# Reading a minibinder's interface with ARF-like 2-binding protein

The surface covered on the target, ARF-like 2-binding protein from Campylobacterales, is mostly helical and rich in glutamate and aspartate, with a few hydrophobic side chains among the acids. A 91-residue minibinder lies against it using its third and fifth helices.

Target sequence: MSEQLITEEFLDTYEGEVLFLSQDLEELVEEIQEGDFTQESLELLNQKILDVSDVFLSSRYTQHVSPIFKEFADMLALMKCEDFKKLDDALEYLCEIVSDINTYINQYFVERSFTDVYLFQDSLKNSIDFLQRSYTCELDGKSEDDGSMVLFLND

Starting binder: GIEEVKELIKELKDIIDDDELFKKHSKIAYRKARTIAKKLYYLIKKLGSEEAKKLARKFVKYLERKIKKSKSPKQKKFYQRRKDALEIVLN

Predicted starting complex, target first:
């Protein structure tokens, strides 16, 4: 079976799941922007990003982008919602990355605006790295006398 | 079956038309309605019958009316999201 046919079947299969993941991500970002950001919200966001990772893992033609989402989810799992309440810049970047992921999965699975699954890989990786550094730098500025910074610098 | 589609549509309408619960932007009501909408989408996709699609088209028109009449941007977004999902299975 050709790569194009297998990819079309994959997109058709997951289109609905991706649409609902996208809507869930959108609603989570809206809740955060309305000031309703809780540790439960962060944990749910983490789970939804893992779900995105699992979708891409489901096809041999897309599986190699899955680690970026897994990496992001693992990073979110180490973060605390409480820290974001003091870190306005990092929170804004978090929402922008989730919105960019949302745009990407919609364009690939639903709109099918592009066929190169790797089109945004470097941009997304850079954004995630920047969020990690922003979160770590802002935390260091407020908590300089312990080892909390080590958590993110070792990546 | 078709009867399950009708039941999900009714259940979703009951939440949407509940002014005390839905119009106050209750987080619980929105999440419950989203869950029912997801079940409805997959059931219509699974059945694939013209009868199931006819019910879906009728419900899309109901959502279009709610979008036109709503003054709440949050409610309009909710209705639009539910409409968009159903239009995928109707293509």
């Amino acid at each position: 079976m050709s790569e194009q046919l297998i990819t079309e079947e994959f997109l058709d299969t997951y289109e609905g799941e991706v649409l609902f993941l996208s809507q869930d991500l959108e609603e989570l970002v809206e809740e955060i922007q309305e000031g309703d950001f809780t540790q439960e919200s962060l944990e749910l966001l983490n789970q939804k990003i893992l779900d995105v990772s699992d979708v891409f893992l489901s096809s041999r033609y897309t599986q190699h982008v899955s680690p970026i989402f897994k990496e992001f989810a693992d990073m979110l799992a180490l973060m605390k919602c409480e820290d974001f309440k003091k870190l306005d810049d990092a929170l804004e970047y978090l929402c922008e990355i989730v919105s960019d992921i949302n745009t990407y999965i919609n364009q690939y699975f639903v709109e099918r605006s592009f066929t190169d699954v790797y089109l945004f890989q470097d941009s997304l990786k850079n954004s995630i790295d920047f969020l990690q550094r922003s979160y770590t730098c802002e935390l260091d500025g407020k908590s300089e006398d312990d080892g909390s910074m080590v958590l993110f610098l070792n990546d | 079956g078709i009867e399950e589609v009708k039941e999900l549509i009714k259940e979703l309408k009951d939440i949407i038309d509940d002014d005390e619960l839905f119009k106050k932007h209750s987080k619980i009501a929105y999440r419950k309605a989203r869950t029912i909408a997801k079940k409805l989408y997959y059931l219509i996709k699974k059945l694939g019958s013209e009868e199931a699609k006819k019910l879906a088209r009728k419900f899309v028109k109901y959502l279009e009316r709610k979008i036109k009449k709503s003054k709440s941007p949050k409610q309009k977004k909710f209705y639009q999201r539910r409409k968009d999902a159903l239009e995928i299975v109707l293509n």

Every structure and binding effect described here is computed, not measured. Each mutant is built from and compared with the parent, the best design so far. Changes are always in the binder, and the residues they contact belong to the target.

## 1. R34T, K38V and A85H

Binder Arg34 forms a salt bridge with target Asp24, Lys38 pairs with Glu17 and touches Phe20, and Ala85 also rests on Phe20. Would these changes be expected to raise or lower binding?

Lower it, most likely. The mutant finds no reliable placement on the target. Losing two positive charges opposite acids may explain this, though no change is tested alone.

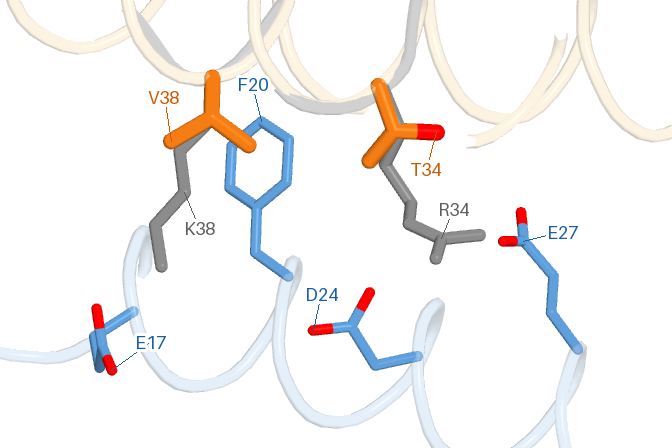
R34T and K38V overlaid on the parent's pose near target Glu17, Phe20, Asp24 and Glu27, with old side chains gray, new ones orange and target residues blue. The close-ups each come from a single predicted structure, whose polar contacts are dashed; the text goes by what most predictions agree on, which may be fewer bonds.

## 2. R34E, K77V and R81S

Arg34 pairs with target Asp24 and Lys77 with Glu30, while Arg81 holds Gln23 and bridges to Glu26, Glu27 and Glu30. Are these changes predicted to help, or are they a liability?

They are a predicted liability, and no dependable complex emerges. Removing three positive charges and adding a negative one probably suits this acidic face poorly.

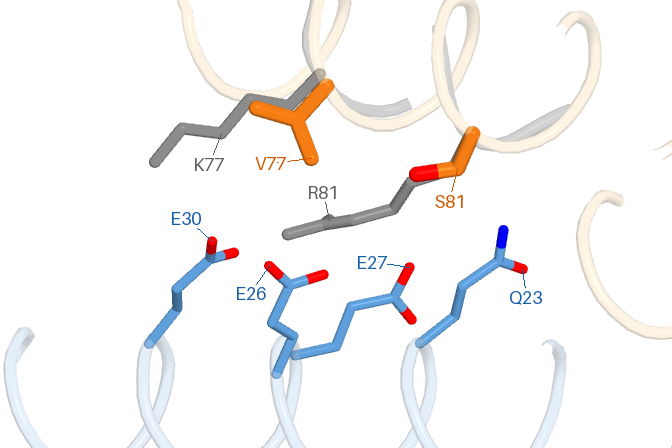
R81S and K77V overlaid on the parent's pose near target Gln23, Glu26, Glu27 and Glu30.

## 3. R34F, Y41F and R81S

Both arginines pair with target acids, and binder Tyr41 lies against Gly16 and Phe20. Is this mutant expected to bind worse than the parent?

Yes, it is predicted to bind worse, with an uncertain position on the target. Lost salt bridges are a plausible cause, but the effect of removing the tyrosine's hydroxyl cannot be separated out.

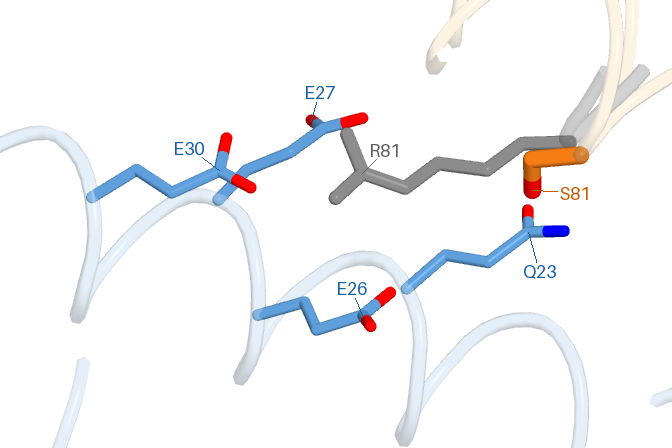
R81S overlaid on the parent's pose near target Gln23, Glu26, Glu27 and Glu30.

## 4. K23S, R81K and N91R

Binder Lys23 and Asn91 have no steady partners, whereas Arg81 contacts target Gln23 and three glutamates. Does the modelled binder become less sticky?

No, it is predicted to become stickier. Arg91 forms a salt bridge with target Glu15, Lys81 keeps Gln23 and Glu26, and Ser23 makes no lasting contact. Binder Lys77 also picks up Glu26, and Lys27 settles against Glu31. The added anchor at the chain's end may help, but the credit is shared. This mutant becomes the parent.

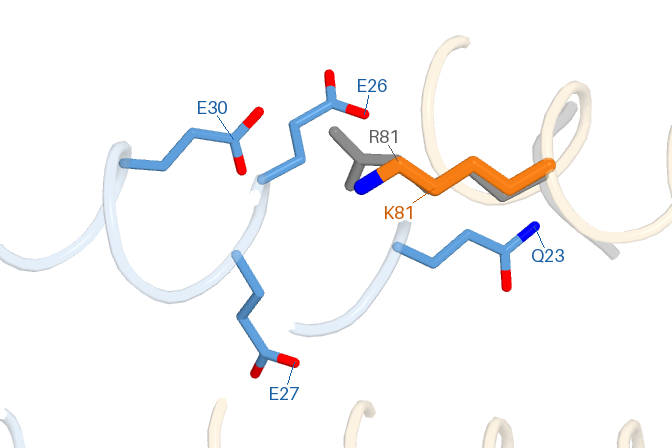
R81K beside target Gln23, Glu26, Glu27 and Glu30.

## 5. K38W

In the current parent, Lys38 lies against target Phe20. Could tryptophan here weaken the interaction?

Yes, the predicted weakening is large, and no convincing binding arrangement remains. Lysine offers a slender hydrocarbon stem to the ring and a positive tip to the acidic surroundings. Tryptophan, like the earlier valine, probably cannot do both jobs.

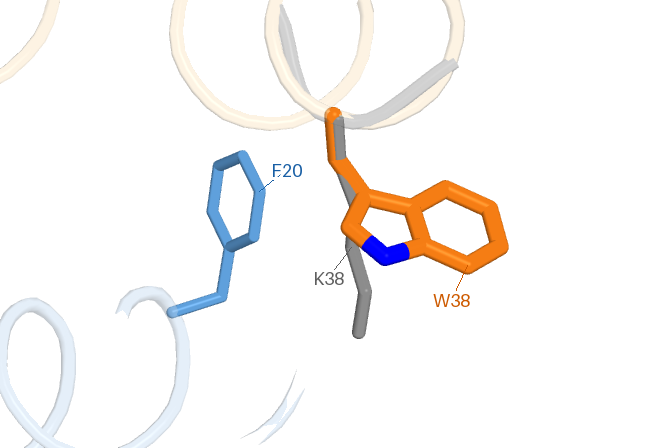
K38W overlaid on the parent's pose near target Phe20.

## 6. R34Y, R82W and I88S

Arg34 bridges to target Asp24 and Glu27, Arg82 hydrogen-bonds to Gln23, and Ile88 touches Glu15 and Leu19. Should this trio raise or lower predicted binding?

Neither; it likely leaves binding about unchanged, and the parent stays. The binder shifts, with Tyr34 hydrogen-bonding to Asp24 and the Phe20 backbone while lying against Phe20, Gln23 and Asp24. Trp82 touches Phe20 and keeps the Gln23 bond, and Ser88 loses Leu19. New aromatic packing may offset the lost contacts.

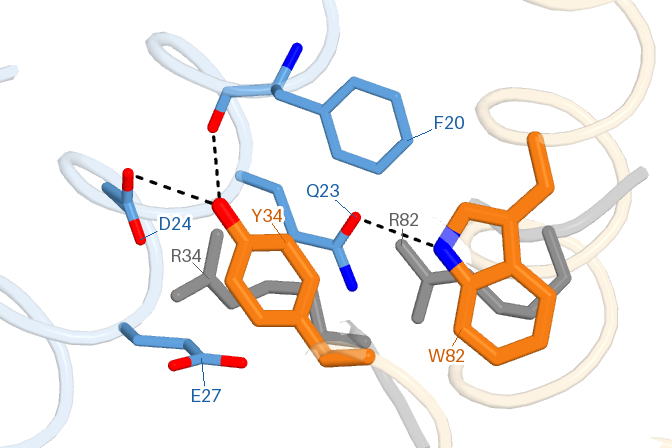
R34Y and R82W beside target Phe20, Gln23, Asp24 and Glu27.

## 7. K45Y

Lys45 donates a hydrogen bond to the backbone of target Asp12. Does tyrosine improve modelled binding, or is it a liability?

It is a major predicted liability, leaving the binder without a trustworthy placement. Tyrosine can also donate a hydrogen bond, so lysine's charge or flexible reach is probably what matters.

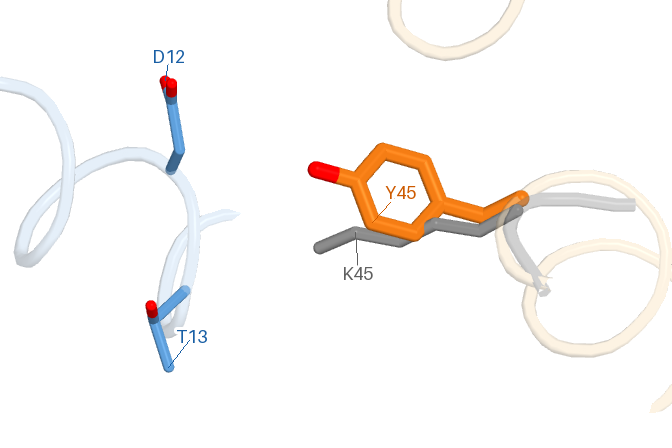
K45Y overlaid on the parent's pose near target Asp12 and Thr13.

## 8. K77Y

Lys77 forms salt bridges with target Glu26 and Glu30. Is the binder expected to be worse with tyrosine here?

Yes, it is predicted to bind worse, and its position becomes uncertain. A neutral ring cannot make these ion pairs, which suggests that the site prefers a positive charge, consistent with the earlier mutant containing K77V.

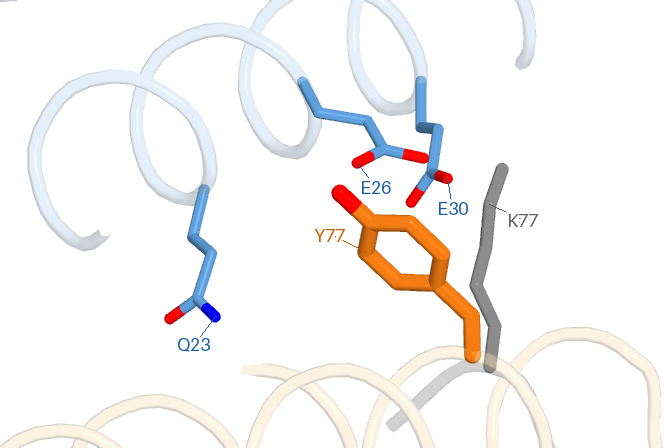
K77Y overlaid on the parent's pose near target Gln23, Glu26 and Glu30.

## 9. Y41E, I88V and R91Y

Tyr41 covers target Gly16 and Phe20, Ile88 touches Glu15 and Leu19, and Arg91 pairs with Glu15. Does this mutant become less sticky in the prediction?

Yes, it is predicted to be far less sticky, with no reliable complex. An acid replacing a ring near Phe20 may be costly, but the shorter Val88 and the lost salt bridge could also contribute.

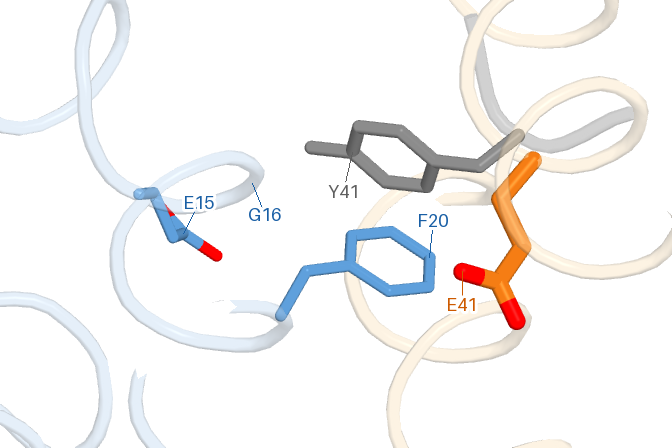
Y41E overlaid on the parent's pose near target Glu15, Gly16 and Phe20.

## 10. K69A

Lys69, in the binder's fourth helix, has no steady target contact. Could alanine here weaken the interaction?

Unlikely; predicted binding stays similar, and the parent is kept. Ala69 is also away from the interface, which probably explains the tolerance. Binder Arg31 gains a salt bridge with target Glu40, to no clear benefit.

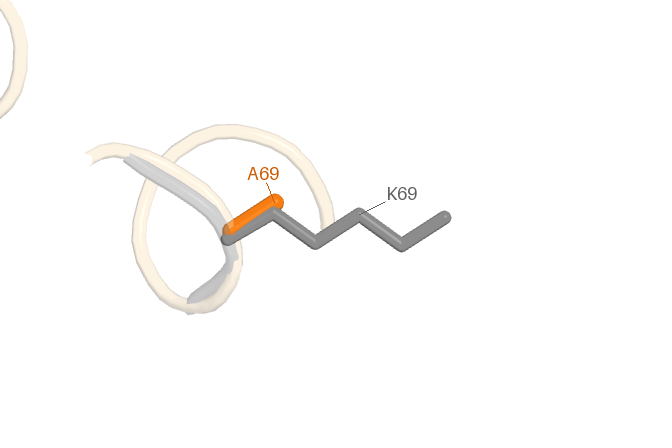
K69A with the old binder laid onto the new pose, and no target residue close enough to draw.

## 11. R34A, K38M and K45M

Arg34 pairs with target Asp24 and Glu27, Lys38 touches Phe20, and Lys45 bonds to the Asp12 backbone. Would these changes be expected to raise or lower binding?

Lower it greatly, most likely, and no dependable placement is found. Methionine roughly preserves lysine's shape, hinting that charge matters, although Arg34 is lost at the same time.

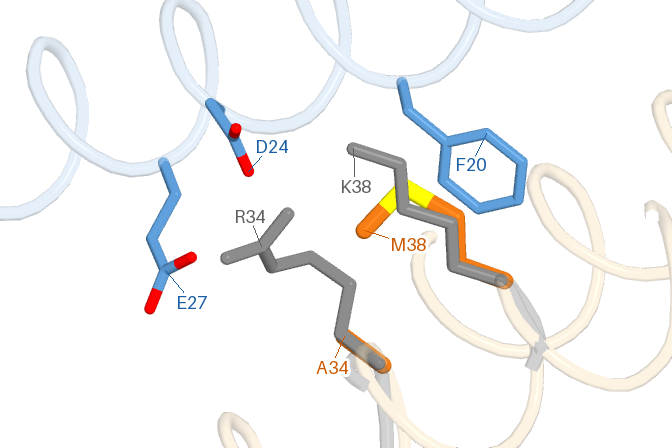
R34A and K38M overlaid on the parent's pose near target Phe20, Asp24 and Glu27.

## 12. R31E

The binder's Arg31 forms a salt bridge with the target's Glu31. Is reversing its charge predicted to help, or is it a liability?

It greatly improves predicted binding, and the mutant becomes the parent. The new glutamate has no steady target contact. Elsewhere, binder Lys38 regains Glu17 and Tyr41 hydrogen-bonds to Glu15, while Arg34 loses Glu27 and nears the like-charged target Lys48. Lys77 loses Glu26, and Lys27 stops packing against Glu31. These contacts do not readily explain the gain; perhaps glutamate steadies a binder helix crowded with positive charges.

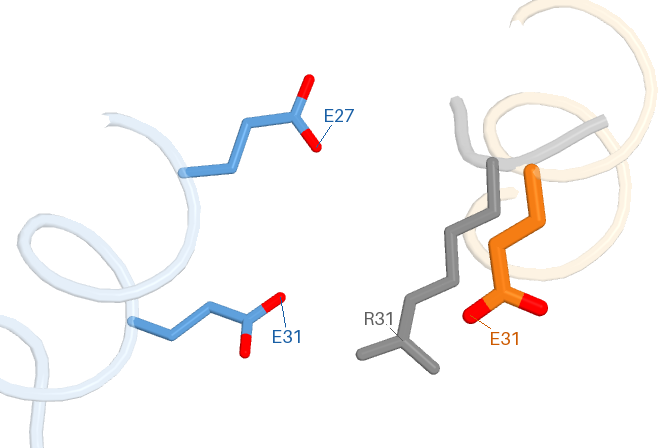
R31E beside target Glu27 and Glu31.

## 13. S26Y

Ser26, in the binder's third helix, makes no lasting target contact. Is the tyrosine mutant expected to bind worse?

No, it is predicted to bind far better and becomes the parent. Tyr26 lies against target Glu27 and hydrogen-bonds to it. Binder Lys27 forms a salt bridge with target Glu31, and binder Tyr30 gains hydrogen bonds to the Gln23 and Asp24 backbone. The longer side chain apparently spans a gap that serine cannot, and may help seat its neighbors.

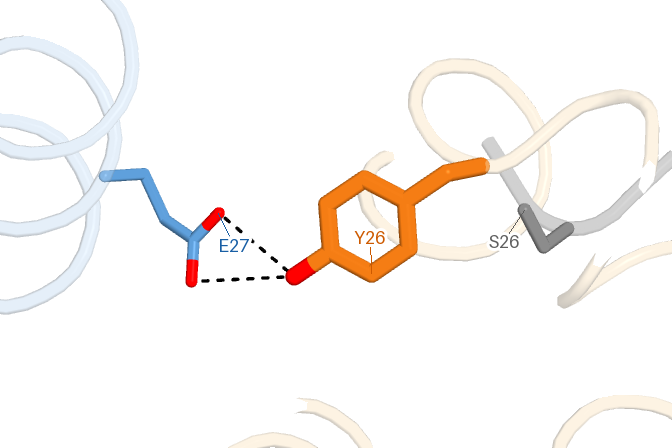
S26Y beside target Glu27.

## 14. Y30F, K81Y and I88L

Tyr30 hydrogen-bonds to target Gln23 and Asp24 and rests on Glu27. Lys81 contacts Gln23 and Glu26 and pairs with Glu27, while Ile88 touches Glu15, Leu19 and Val110. Does the modelled binder become less sticky?

No, it is predicted to be about equally sticky, so the parent stays. Phe30 loses the hydrogen bonds but lies against Gln23 and Glu27. Tyr81 keeps Gln23 and hydrogen-bonds to Glu27, and Leu88 keeps Glu15 and Leu19. Binder Lys77 regains Glu26, while Tyr41 and Arg82 lose hydrogen bonds. Preserved packing may cushion these losses.

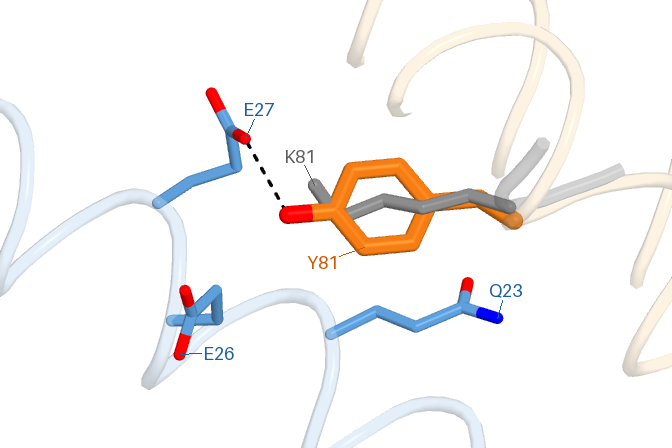
K81Y beside target Gln23, Glu26 and Glu27.

## 15. Y30E

Tyr30 lies on target Glu27 and hydrogen-bonds to the Asp24 side chain and the Gln23 and Asp24 backbone. Could glutamate here weaken the interaction?

Yes, the predicted weakening is large. The binder's Glu30 still touches target Glu27, now pressing like charges together, and binder Arg34 and Ala37 lose contact with Phe20. Since the mutant containing Phe30 holds up, repulsion and loss of the ring are likelier causes than the missing hydroxyl.

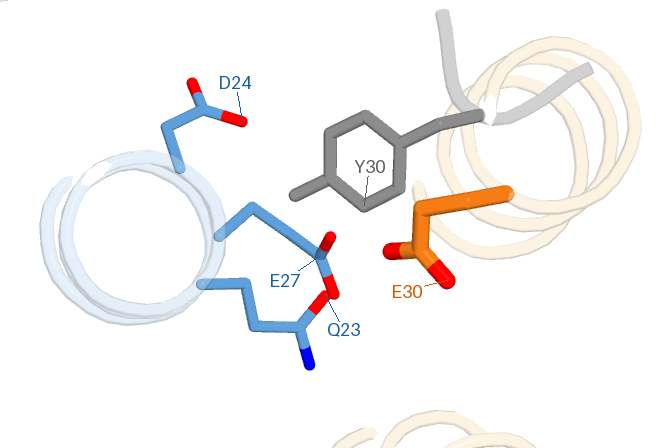
Y30E beside target Gln23, Asp24 and Glu27.

## 16. Y42S

Tyr42 touches target Gly16 and hydrogen-bonds to the Glu17 backbone. Would serine be expected to raise or lower binding?

Neither; predicted binding is about unchanged, and the parent is kept. Ser42 has no steady target contact, so the tyrosine's interactions seem to contribute little.

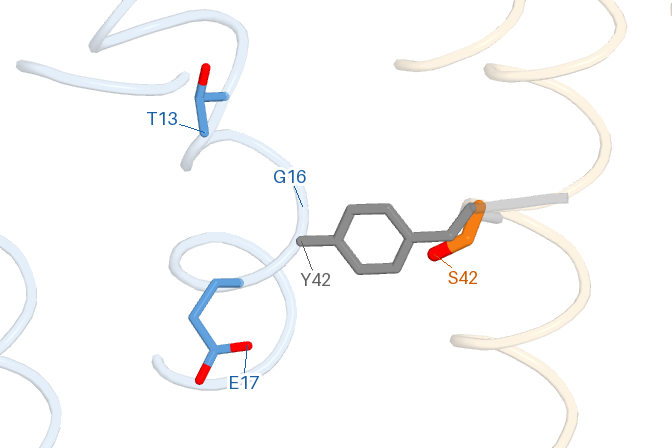
Y42S beside target Thr13, Gly16 and Glu17.

## What this target wants from a binder

The best design is the mutant from step 13, carrying K23S, S26Y, R31E, R81K and N91R. It is predicted to bind far better than the starting binder, with a confidently modelled interface.

Final binder: GIEEVKELIKELKDIIDDDELFSKHYKIAYEKARTIAKKLYYLIKKLGSEEAKKLARKFVKYLERKIKKSKSPKQKKFYQKRKDALEIVLR

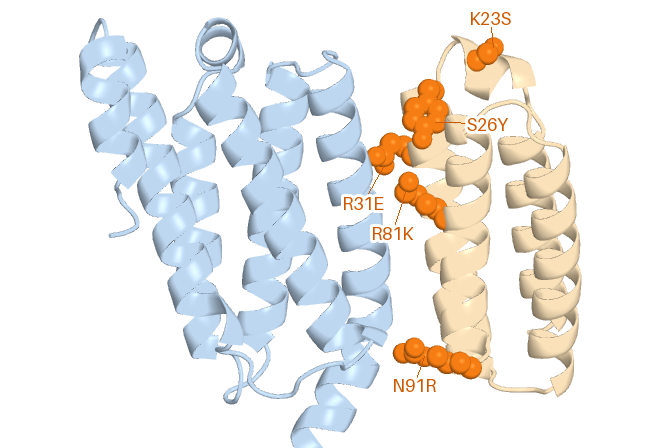
The whole final complex, with the target pale blue, the binder pale orange and side chains that differ from the start as orange spheres.

The predictions favor a binder that surrounds target Phe20 and Leu19 with hydrocarbon, here from Ala37, Tyr41, Ala85, Ile88 and the stems of Arg34 and Lys38. They favor lysine at binder positions 38, 45 and 77, facing target Glu17, the Asp12 backbone and Glu30. Arg91 adds a salt bridge with Glu15, though its benefit is never isolated.

Beside target Glu27, they favor tyrosine at binder position 26 and an aromatic ring at 30. Positions 34 and 81 appear to suit long side chains that both pack and hydrogen-bond, with tyrosine tolerated in combination with other changes. Positions 42 and 69 accept small residues.

The predictions argue against an acid at binder position 30, aromatic replacements for the lysines at 38, 45 and 77, and stripping several positive charges at once. Yet glutamate is favored over arginine at position 31, so even on this acidic target, not every salt bridge is worth keeping.